The target, a histidine phosphatase family protein from Pseudomonadota (possibly one domain of it): MTMDILLLRHGPTLWNREKRIQGRTDIPLSAEGLAAQAERSLPSGWQQAAWYSSPLQRARQTATALGLEVQLAPLLIEMDWGEWEGQRLPELRQQLGPAMQTMEDRGLDLCPPGGESPRQVQQRLYRWCEEQALQASQLTEYRVGAVTHKGVIRAALAAACDWNMLGRAPVKLDWQRAHWFRWQQGRLSLVQANC

The starting design, a 91-residue minibinder: MKNYNKPIRKMTPEEQKKLIERMIKLAEKYGLEDLLKKIEAVPGSSDEEVRHVFYLLADEVEEKSEESEEDLEELKEDLEDLLGMNFEFDV

A model of the two together, with the target as the first chain:
């Protein structure tokens, strides 16, 4: 069986504008971010997929604004950024100096204090993929969509491309567009970014 | 299969010089006189110091103009290649 997965990021929040790390902190869309979802559309044929959303408000609000009826997918919640949540990234970099660069250079194994790593995000993304594939085991093809987060989508890209999350990404993702992955035989591959 | 995983390495002096010259031009374009002095003091410094000063530059440039994304794009891409930075890291 082949499972096609469309992932898209929630709309903008005030913390995005402030360069403030959000993670598990449940920040809603800004008024402007919510309004902007009206201009957003899915690639042809995806409205009728089975749709899921991260449980965080910003993802749920985005799904609603796109006209999607969703089930919640706790496994697709954002990376836990631990003690860094709520801090402005420029200020955090000033505060931590070279220690910040050392932690960032771990790539897939970056782990903010009290948080999780992108590798751990990949692991729970794979569990979600396995659960979806099991539910659809009677089908030859299956389409599932999810409104989720930058950390989850980047973890998916890294898994699909065997990328360690250091340096230039395999593809520059447009965060206003959706990203099409395929799950087959326990592996994730990238079908098309920026749909 | 493409290999997207380049090892982290130090910039050569020539790579650093070209990068710093581009940062100077950008600081001049946006009238960032205090930061320009910091950038001009960077040659010969560690890659960590170059990375730090670039983050300061990018932050100030982004505050000055909505058009700054285009001005920063090529420089960010080069820093990703040269220093292993990833500008999609946050938020």
């Amino acid at each position: 069986m082949t499972m096609d997965i469309l992932l898209l990021r929630h709309g903008p929040t005030l913390w995005n504008r402030e360069k403030r790390i959000q993670g598990r902190t449940d920040i809603p869309l800004s008024a402007e971010g919510l309004a902007a979802q009206a201009e957003r559309s899915l690639p042809s044929g995806w409205q009728q997929a089975a749709w899921y959303s991260s449980p965080l408000q910003r993802a749920r609000q985005t799904a609603t604004a796109l006209g999607l009826e969703v089930q919640l997918a706790p496994l697709l919640i954002e990376m836990d950024w631990g003690e860094w949540e709520g801090q402005r990234l420029p200020e955090l970099r000033q505060q931590l100096g070279p220690a910040m660069q050392t932690m960032e250079d771990r790539g897939l194994d970056l782990c903010p204090p009290g948080g999780e790593s992108p590798r751990q995000v990949q692991q729970r993304l794979y569990r979600w993929c396995e659960e979806q594939a099991l539910q659809a085991s009677q089908l030859t093809e299956y389409r599932v969509g999810a409104v989720t987060h930058k950390g989850v989508i980047r973890a998916a890209l890294a898994a699909a491309c065997d990328w360690n999350m250091l340096g230039r990404a395999p593809v520059k993702l447009d965060w206003q567009r959706a990203h099409w992955f395929r799950w087959q035989q326990g592996r994730l591959s990238l079908v098309q970014a920026n749909c | 299969m493409k290999n997207y995983n380049k090892p982290i390495r130090k910039m050569t002096p020539e790579e650093q010089k070209k990068l710093i010259e581009r940062m100077i031009k950008l600081a001049e374009k946006y009238g960032l006189e205090d930061l320009l002095k910091k950038i001009e003091a960077v040659p010969g410094s560690s890659d960590e110091e170059v990375r730090h000063v670039f983050y300061l530059l990018a932050d100030e440039v982004e505050e000055k103009s909505e058009e700054s994304e285009e001005d920063l794009e090529e420089l960010k891409e080069d820093l990703e290649d040269l220093l292993g930075m990833n500008f999609e890291f946050d938020v």

On the target, the site combines basic residues (Lys19, Arg93, Lys150, Arg154, Arg168), the acidic pair Glu104 and Asp105, and nonpolar surfaces around Trp81 and Trp163. The binder meets it with an N-terminal loop, helices 3 and 4, and a C-terminal tail. All structures and binding outcomes here are computer predictions, not measurements. Each trial alters the incumbent, the best design so far.

## Trial 1: Asn5Leu and Val91Gln

Swapping Asn5 for leucine and Val91 for glutamine gives far lower predicted affinity. Originally, Asn5 hydrogen-bonds to the backbone of target Asp162 and Asn164, which a leucine side chain cannot do, and Val91 rests against target Lys19. The variant cannot be placed reliably on the target, and neither swap can be blamed alone.

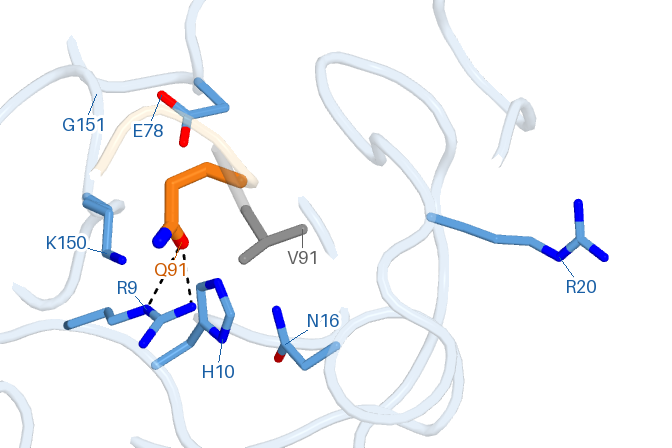
Val91Gln near target Arg9 and Asn16, with the old side chain gray, the new one orange and target residues blue. In every panel, a dashed line is a polar contact in that particular model; the discussion ignores those that don't recur across predictions.

## Trial 2: Tyr55Arg

Predicted affinity is higher with Tyr55Arg in helix 3, and this design becomes the incumbent. Tyrosine engages only target Arg93, whereas arginine hydrogen-bonds to target Gln101 and forms a salt bridge with Glu104. Binder His52 also settles against target Gly97 and Pro98. These gains apparently outweigh both the like charge of Arg93 and contacts lost elsewhere.

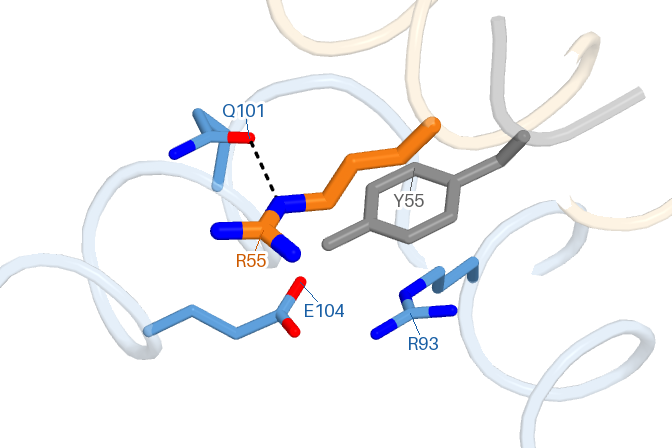
Tyr55Arg with target Arg93, Gln101 and Glu104.

## Trial 3: Leu56Trp and Glu88Gln

Together, Leu56Trp and Glu88Gln lower predicted affinity sharply. In the tail, Glu88 pairs with target Arg154 and bonds through its backbone to Lys150, while neutral glutamine only grazes them. In helix 3, tryptophan keeps leucine's contact with target Gln94 but loses Arg93. Lost charge, added bulk or both could be responsible.

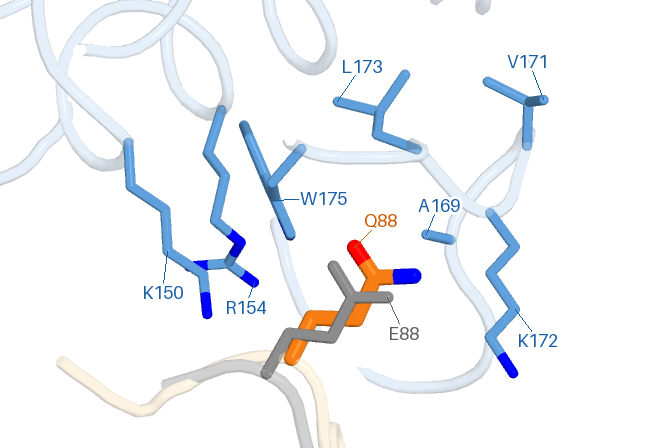
Glu88Gln with target Lys150, Arg154 and Trp175.

## Trial 4: Arg55Tyr and Glu77Arg

The reversion Arg55Tyr, combined with Glu77Arg, yields lower predicted affinity. Position 55 gives up target Gln101 and Glu104, while the new arginine in helix 4 puts a positive charge beside target Arg168. Both changes plausibly cost something.

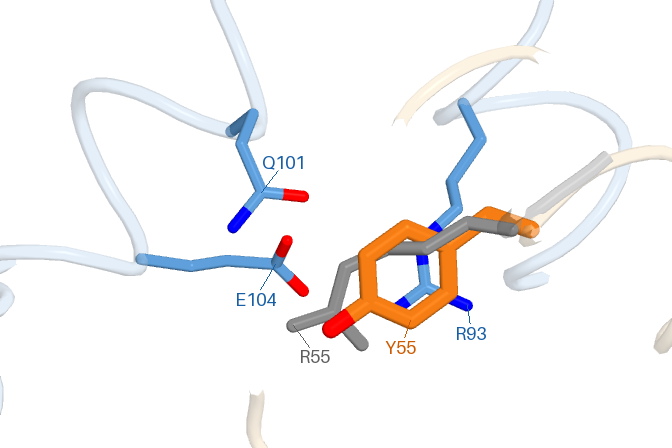
Arg55Tyr with target Arg93, Gln101 and Glu104.

## Trial 5: Leu82Val

Leu82Val, in helix 4, lowers predicted affinity. Neither side chain makes lasting contact with the target, so the interface offers no explanation. Valine's weaker preference for helices is one possibility.

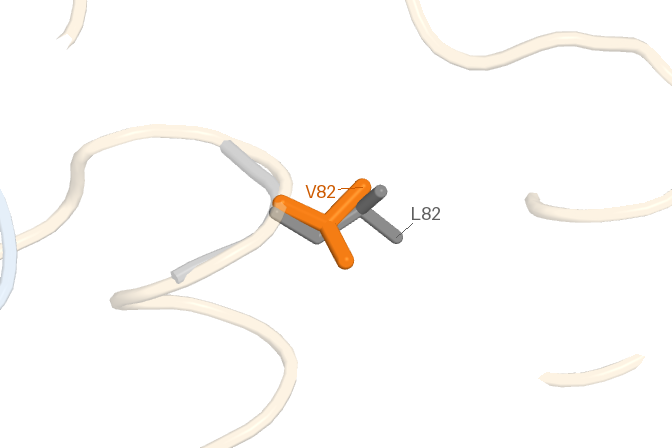
Leu82Val, with no target residue close enough to draw.

## Trial 6: Arg55Tyr and Glu63Asp

With Arg55Tyr and Glu63Asp, both in helix 3, predicted affinity is lower. The links from position 55 to target Gln101 and Glu104 disappear, as do those from binder His52 to target Gly97 and Pro98. Aspartate, shorter than Glu63, also loses the salt bridge to target Arg88, though its share of the decline is unknown.

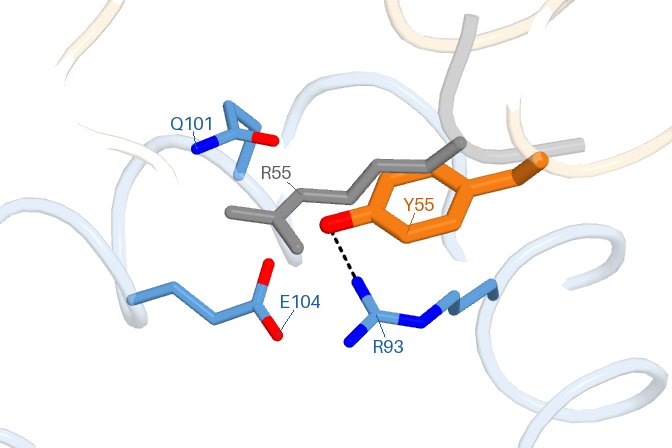
Arg55Tyr beside target Arg93, Gln101 and Glu104.

## Trial 7: Tyr4Ala and Asn5Glu

Tyr4Ala with Asn5Glu leaves predicted affinity far lower. The tyrosine ring lies against target Cys161, Trp163 and Pro170, a surface that alanine does not reach. Glutamate loses asparagine's hydrogen bond to the backbone of target Asn164. The N-terminal loop thus looks like an anchor, although the two contributions cannot be separated.

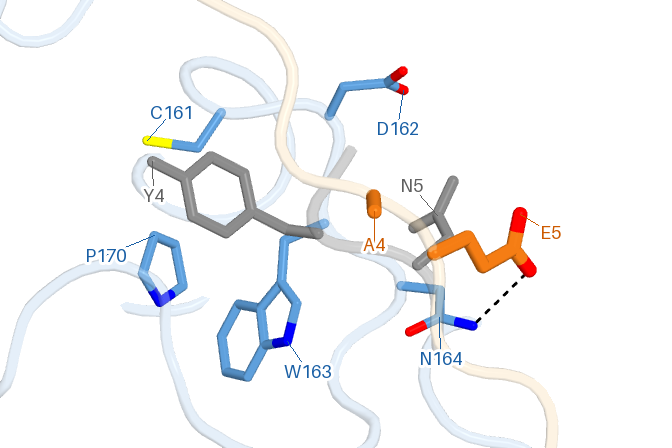
Tyr4Ala and Asn5Glu with target Cys161, Trp163, Asn164 and Pro170.

## Trial 8: Asp59Glu

Lengthening Asp59 to glutamate lowers predicted affinity. This helix 3 position keeps target Pro90 and Arg93 and adds a salt bridge to Lys19. However, binder Glu62 loses its own bridge to that lysine, and binder Leu56 leaves target Arg93. The longer acid may simply compete with its neighbors.

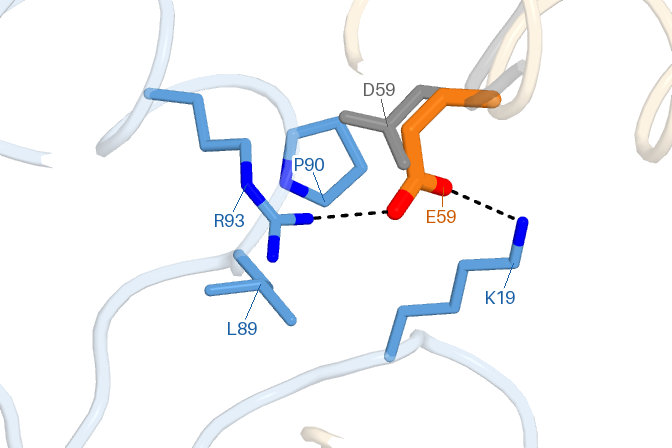
Asp59Glu with target Lys19, Pro90 and Arg93.

## Trial 9: Asp81Ser

Predicted affinity falls with Asp81Ser. From helix 4, aspartate forms a salt bridge with target Arg168, which the small, neutral serine scarcely reaches. Losing that charge pair is the likely cause.

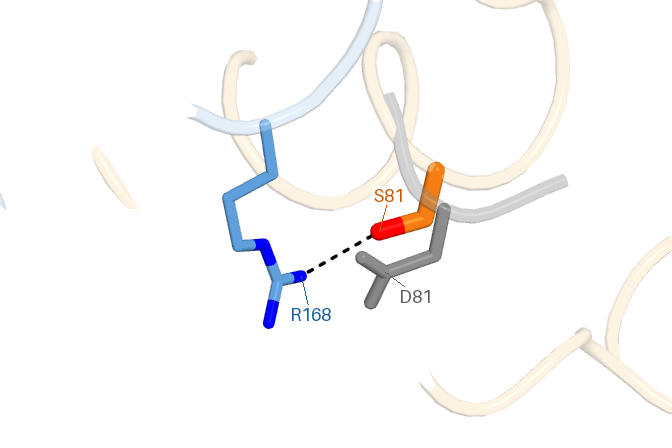
Asp81Ser with target Arg168.

## Trial 10: Gly84Thr

Gly84Thr, in the loop after helix 4, results in lower predicted affinity. The backbone hydrogen bond to target Gly167 survives, and threonine adds packing against it and Leu166, so contacts do not explain the drop. The loop may need a backbone shape that glycine adopts more easily.

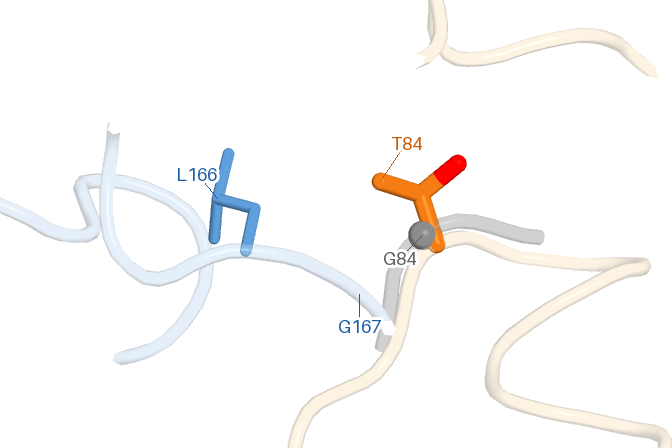
Gly84Thr with target Leu166 and Gly167.

## Trial 11: Ala41Lys and Ser45Ala

Ala41Lys and Ser45Ala leave predicted affinity essentially unchanged, and the incumbent stays. These positions, in helix 2 and the following loop, hold no persistent contact with the target before or after.

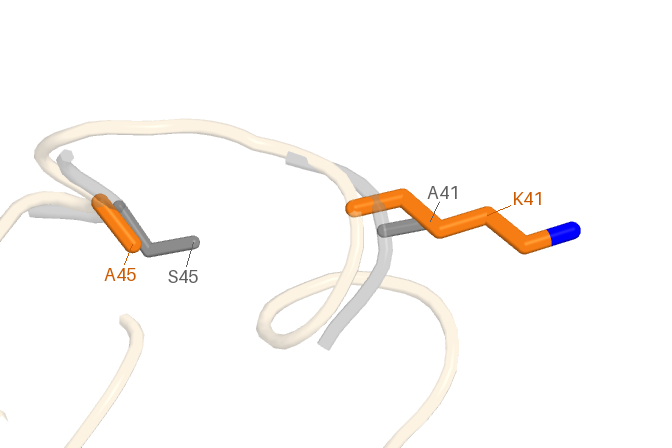
Ala41Lys and Ser45Ala, with no target residue close enough to draw.

## Trial 12: Glu48Val and Phe89Asp

Glu48Val and Phe89Asp together raise predicted affinity, and both are carried forward. In helix 3, valine packs against target Gln101, which glutamate only brushes. In the tail, Phe89's packing against target Trp81, Leu89, Glu104 and Leu110 gives way to a hydrogen bond from aspartate's backbone to target Lys150. Binder Glu88 also gains a salt bridge to that lysine. Another acid may suit this basic region, but either swap could supply the gain.

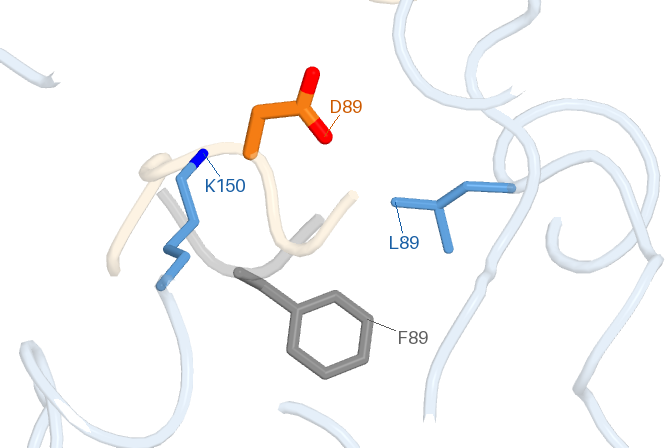
Phe89Asp with target Leu89 and Lys150, the old binder laid onto the new pose.

## Trial 13: Asp90Glu

Predicted affinity holds about level with Asp90Glu, which is not kept. Either acid in this tail position lies against target Trp81 and pairs with Arg154, so the extra length seems immaterial.

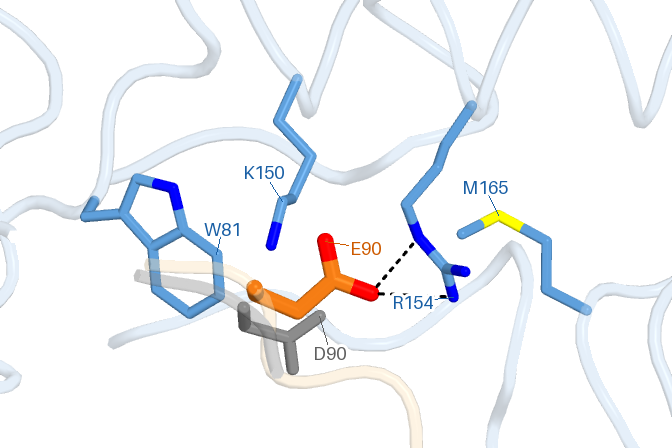
Asp90Glu with target Trp81, Lys150 and Arg154.

## Trial 14: Ile8Arg

Ile8Arg makes no appreciable difference to predicted affinity, and isoleucine remains. From the N-terminal loop, it touches target Asp105 and Leu166. Arginine gains a salt bridge to the former but leaves the latter, apparently an even trade.

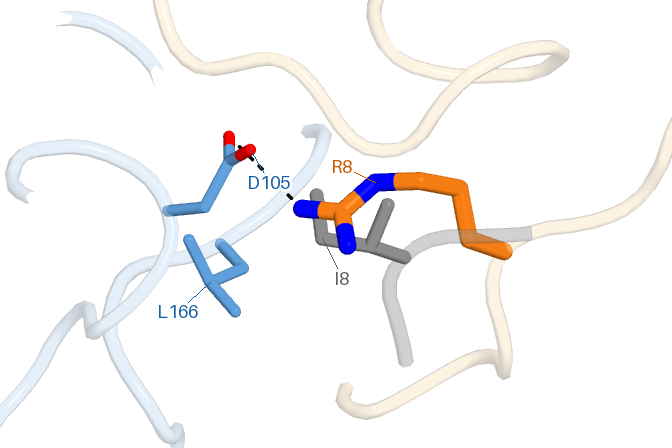
Ile8Arg with target Asp105 and Leu166.

## Trial 15: Glu80Arg

The charge reversal Glu80Arg lowers predicted affinity. This helix 4 position still rests on target Gly167 and Arg168, but now brings positive charge near Lys172. Binder Met85 also loses its backbone hydrogen bond to target Gly167. Repulsion may unsettle the fit along this target loop, despite new contacts elsewhere.

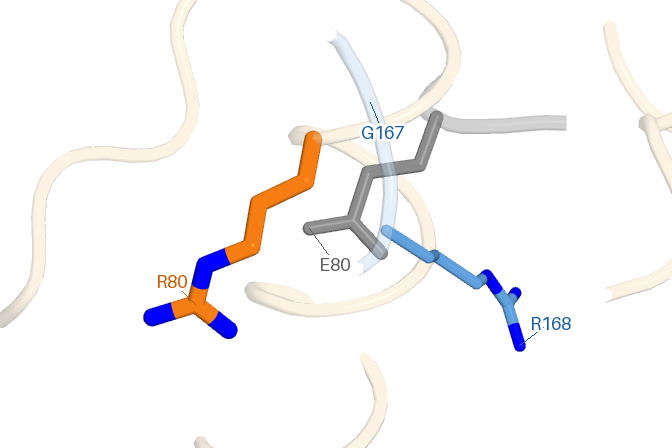
Glu80Arg with target Gly167 and Arg168.

## Trial 16: Glu49Lys

Lower predicted affinity follows Glu49Lys in helix 3. Glutamate sits against target Pro98, whereas lysine hardly meets it. Farther away, binder Tyr4 leaves target Trp163 and Pro170, and binder Asn5 loses its bond to target Asn164. This shift of the N-terminal loop may contribute.

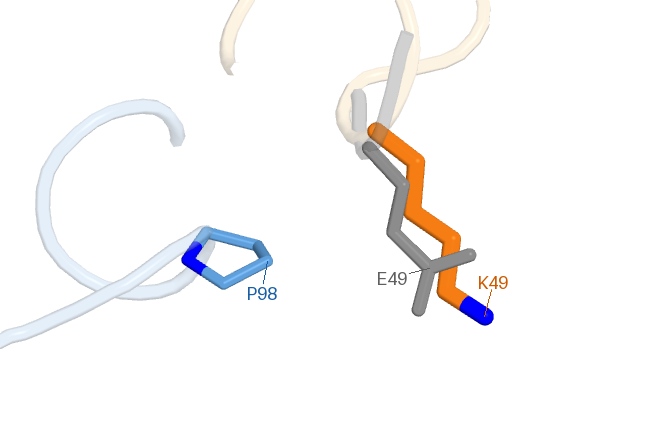
Glu49Lys with target Pro98.

## Trial 17: Leu56Val

With Leu56Val, predicted affinity is about the same, and the incumbent stands. Valine keeps target Gln94 and loses Arg93, as tryptophan does in trial 3. That lost contact alone is therefore unlikely to explain the earlier steep drop.

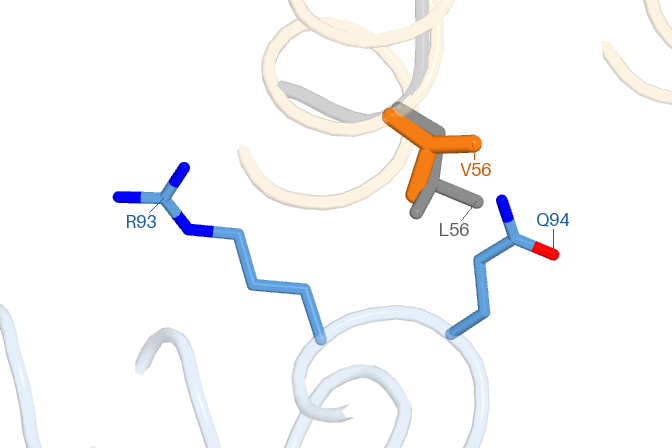
Leu56Val with target Arg93 and Gln94.

## Trial 18: Val42Leu

Val42Leu gives higher predicted affinity and is kept. This helix 2 position has no stable contact with the target in either form, so the effect is presumably indirect. Leucine may favor the helix or improve packing within the binder.

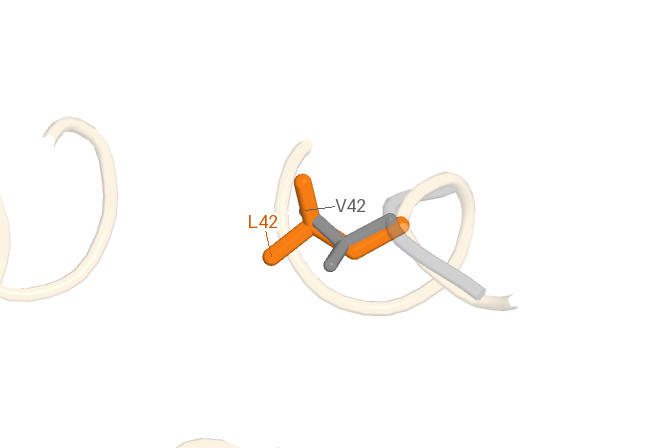
Val42Leu, with no target residue close enough to draw.

## The final design

The best design carries Val42Leu, Glu48Val, Tyr55Arg and Phe89Asp. Its predicted affinity is far higher than the starting design's, and its interface is modelled with confidence.

Its sequence: MKNYNKPIRKMTPEEQKKLIERMIKLAEKYGLEDLLKKIEALPGSSDVEVRHVFRLLADEVEEKSEESEEDLEELKEDLEDLLGMNFEDDV

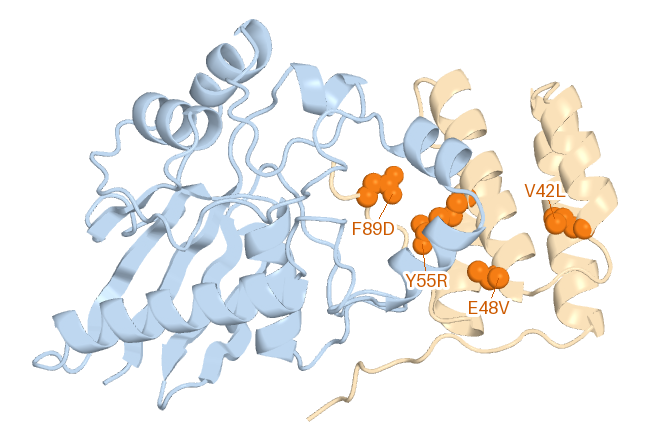
The final complex, with the target pale blue, the binder pale orange and side chains that differ from the start as orange spheres.

The predictions favor acids facing this target's basic residues. Binder Asp81 pairs with target Arg168, with binder Glu77 and Glu80 alongside. The tail's Glu88, Asp89 and Asp90 pair with target Lys150, Arg93 and Arg154, respectively, and helix 3's Asp59, Glu62 and Glu63 with target Arg93, Lys19 and Arg88. Where the target turns acidic, the preference reverses: binder Arg55 reaches target Glu104, and binder Arg51 meets target Asp105.

Elsewhere on the binder, the predictions favor keeping the aromatic Tyr4 and hydrogen-bonding Asn5 together, glycine at 84, glutamate at 49, and leucine over valine at 42 and 82, away from the interface. Val48 and Asp89 are supported only as a pair. Arginine at 8, valine at 56 and glutamate at 90 are tolerated without gain.

The changes to avoid, on these predictions, are positive charge near target Arg168 and Lys172, loss of the acid at binder position 81, and a longer acid at 59. A new salt bridge seems to offer little when it displaces contacts the binder already makes.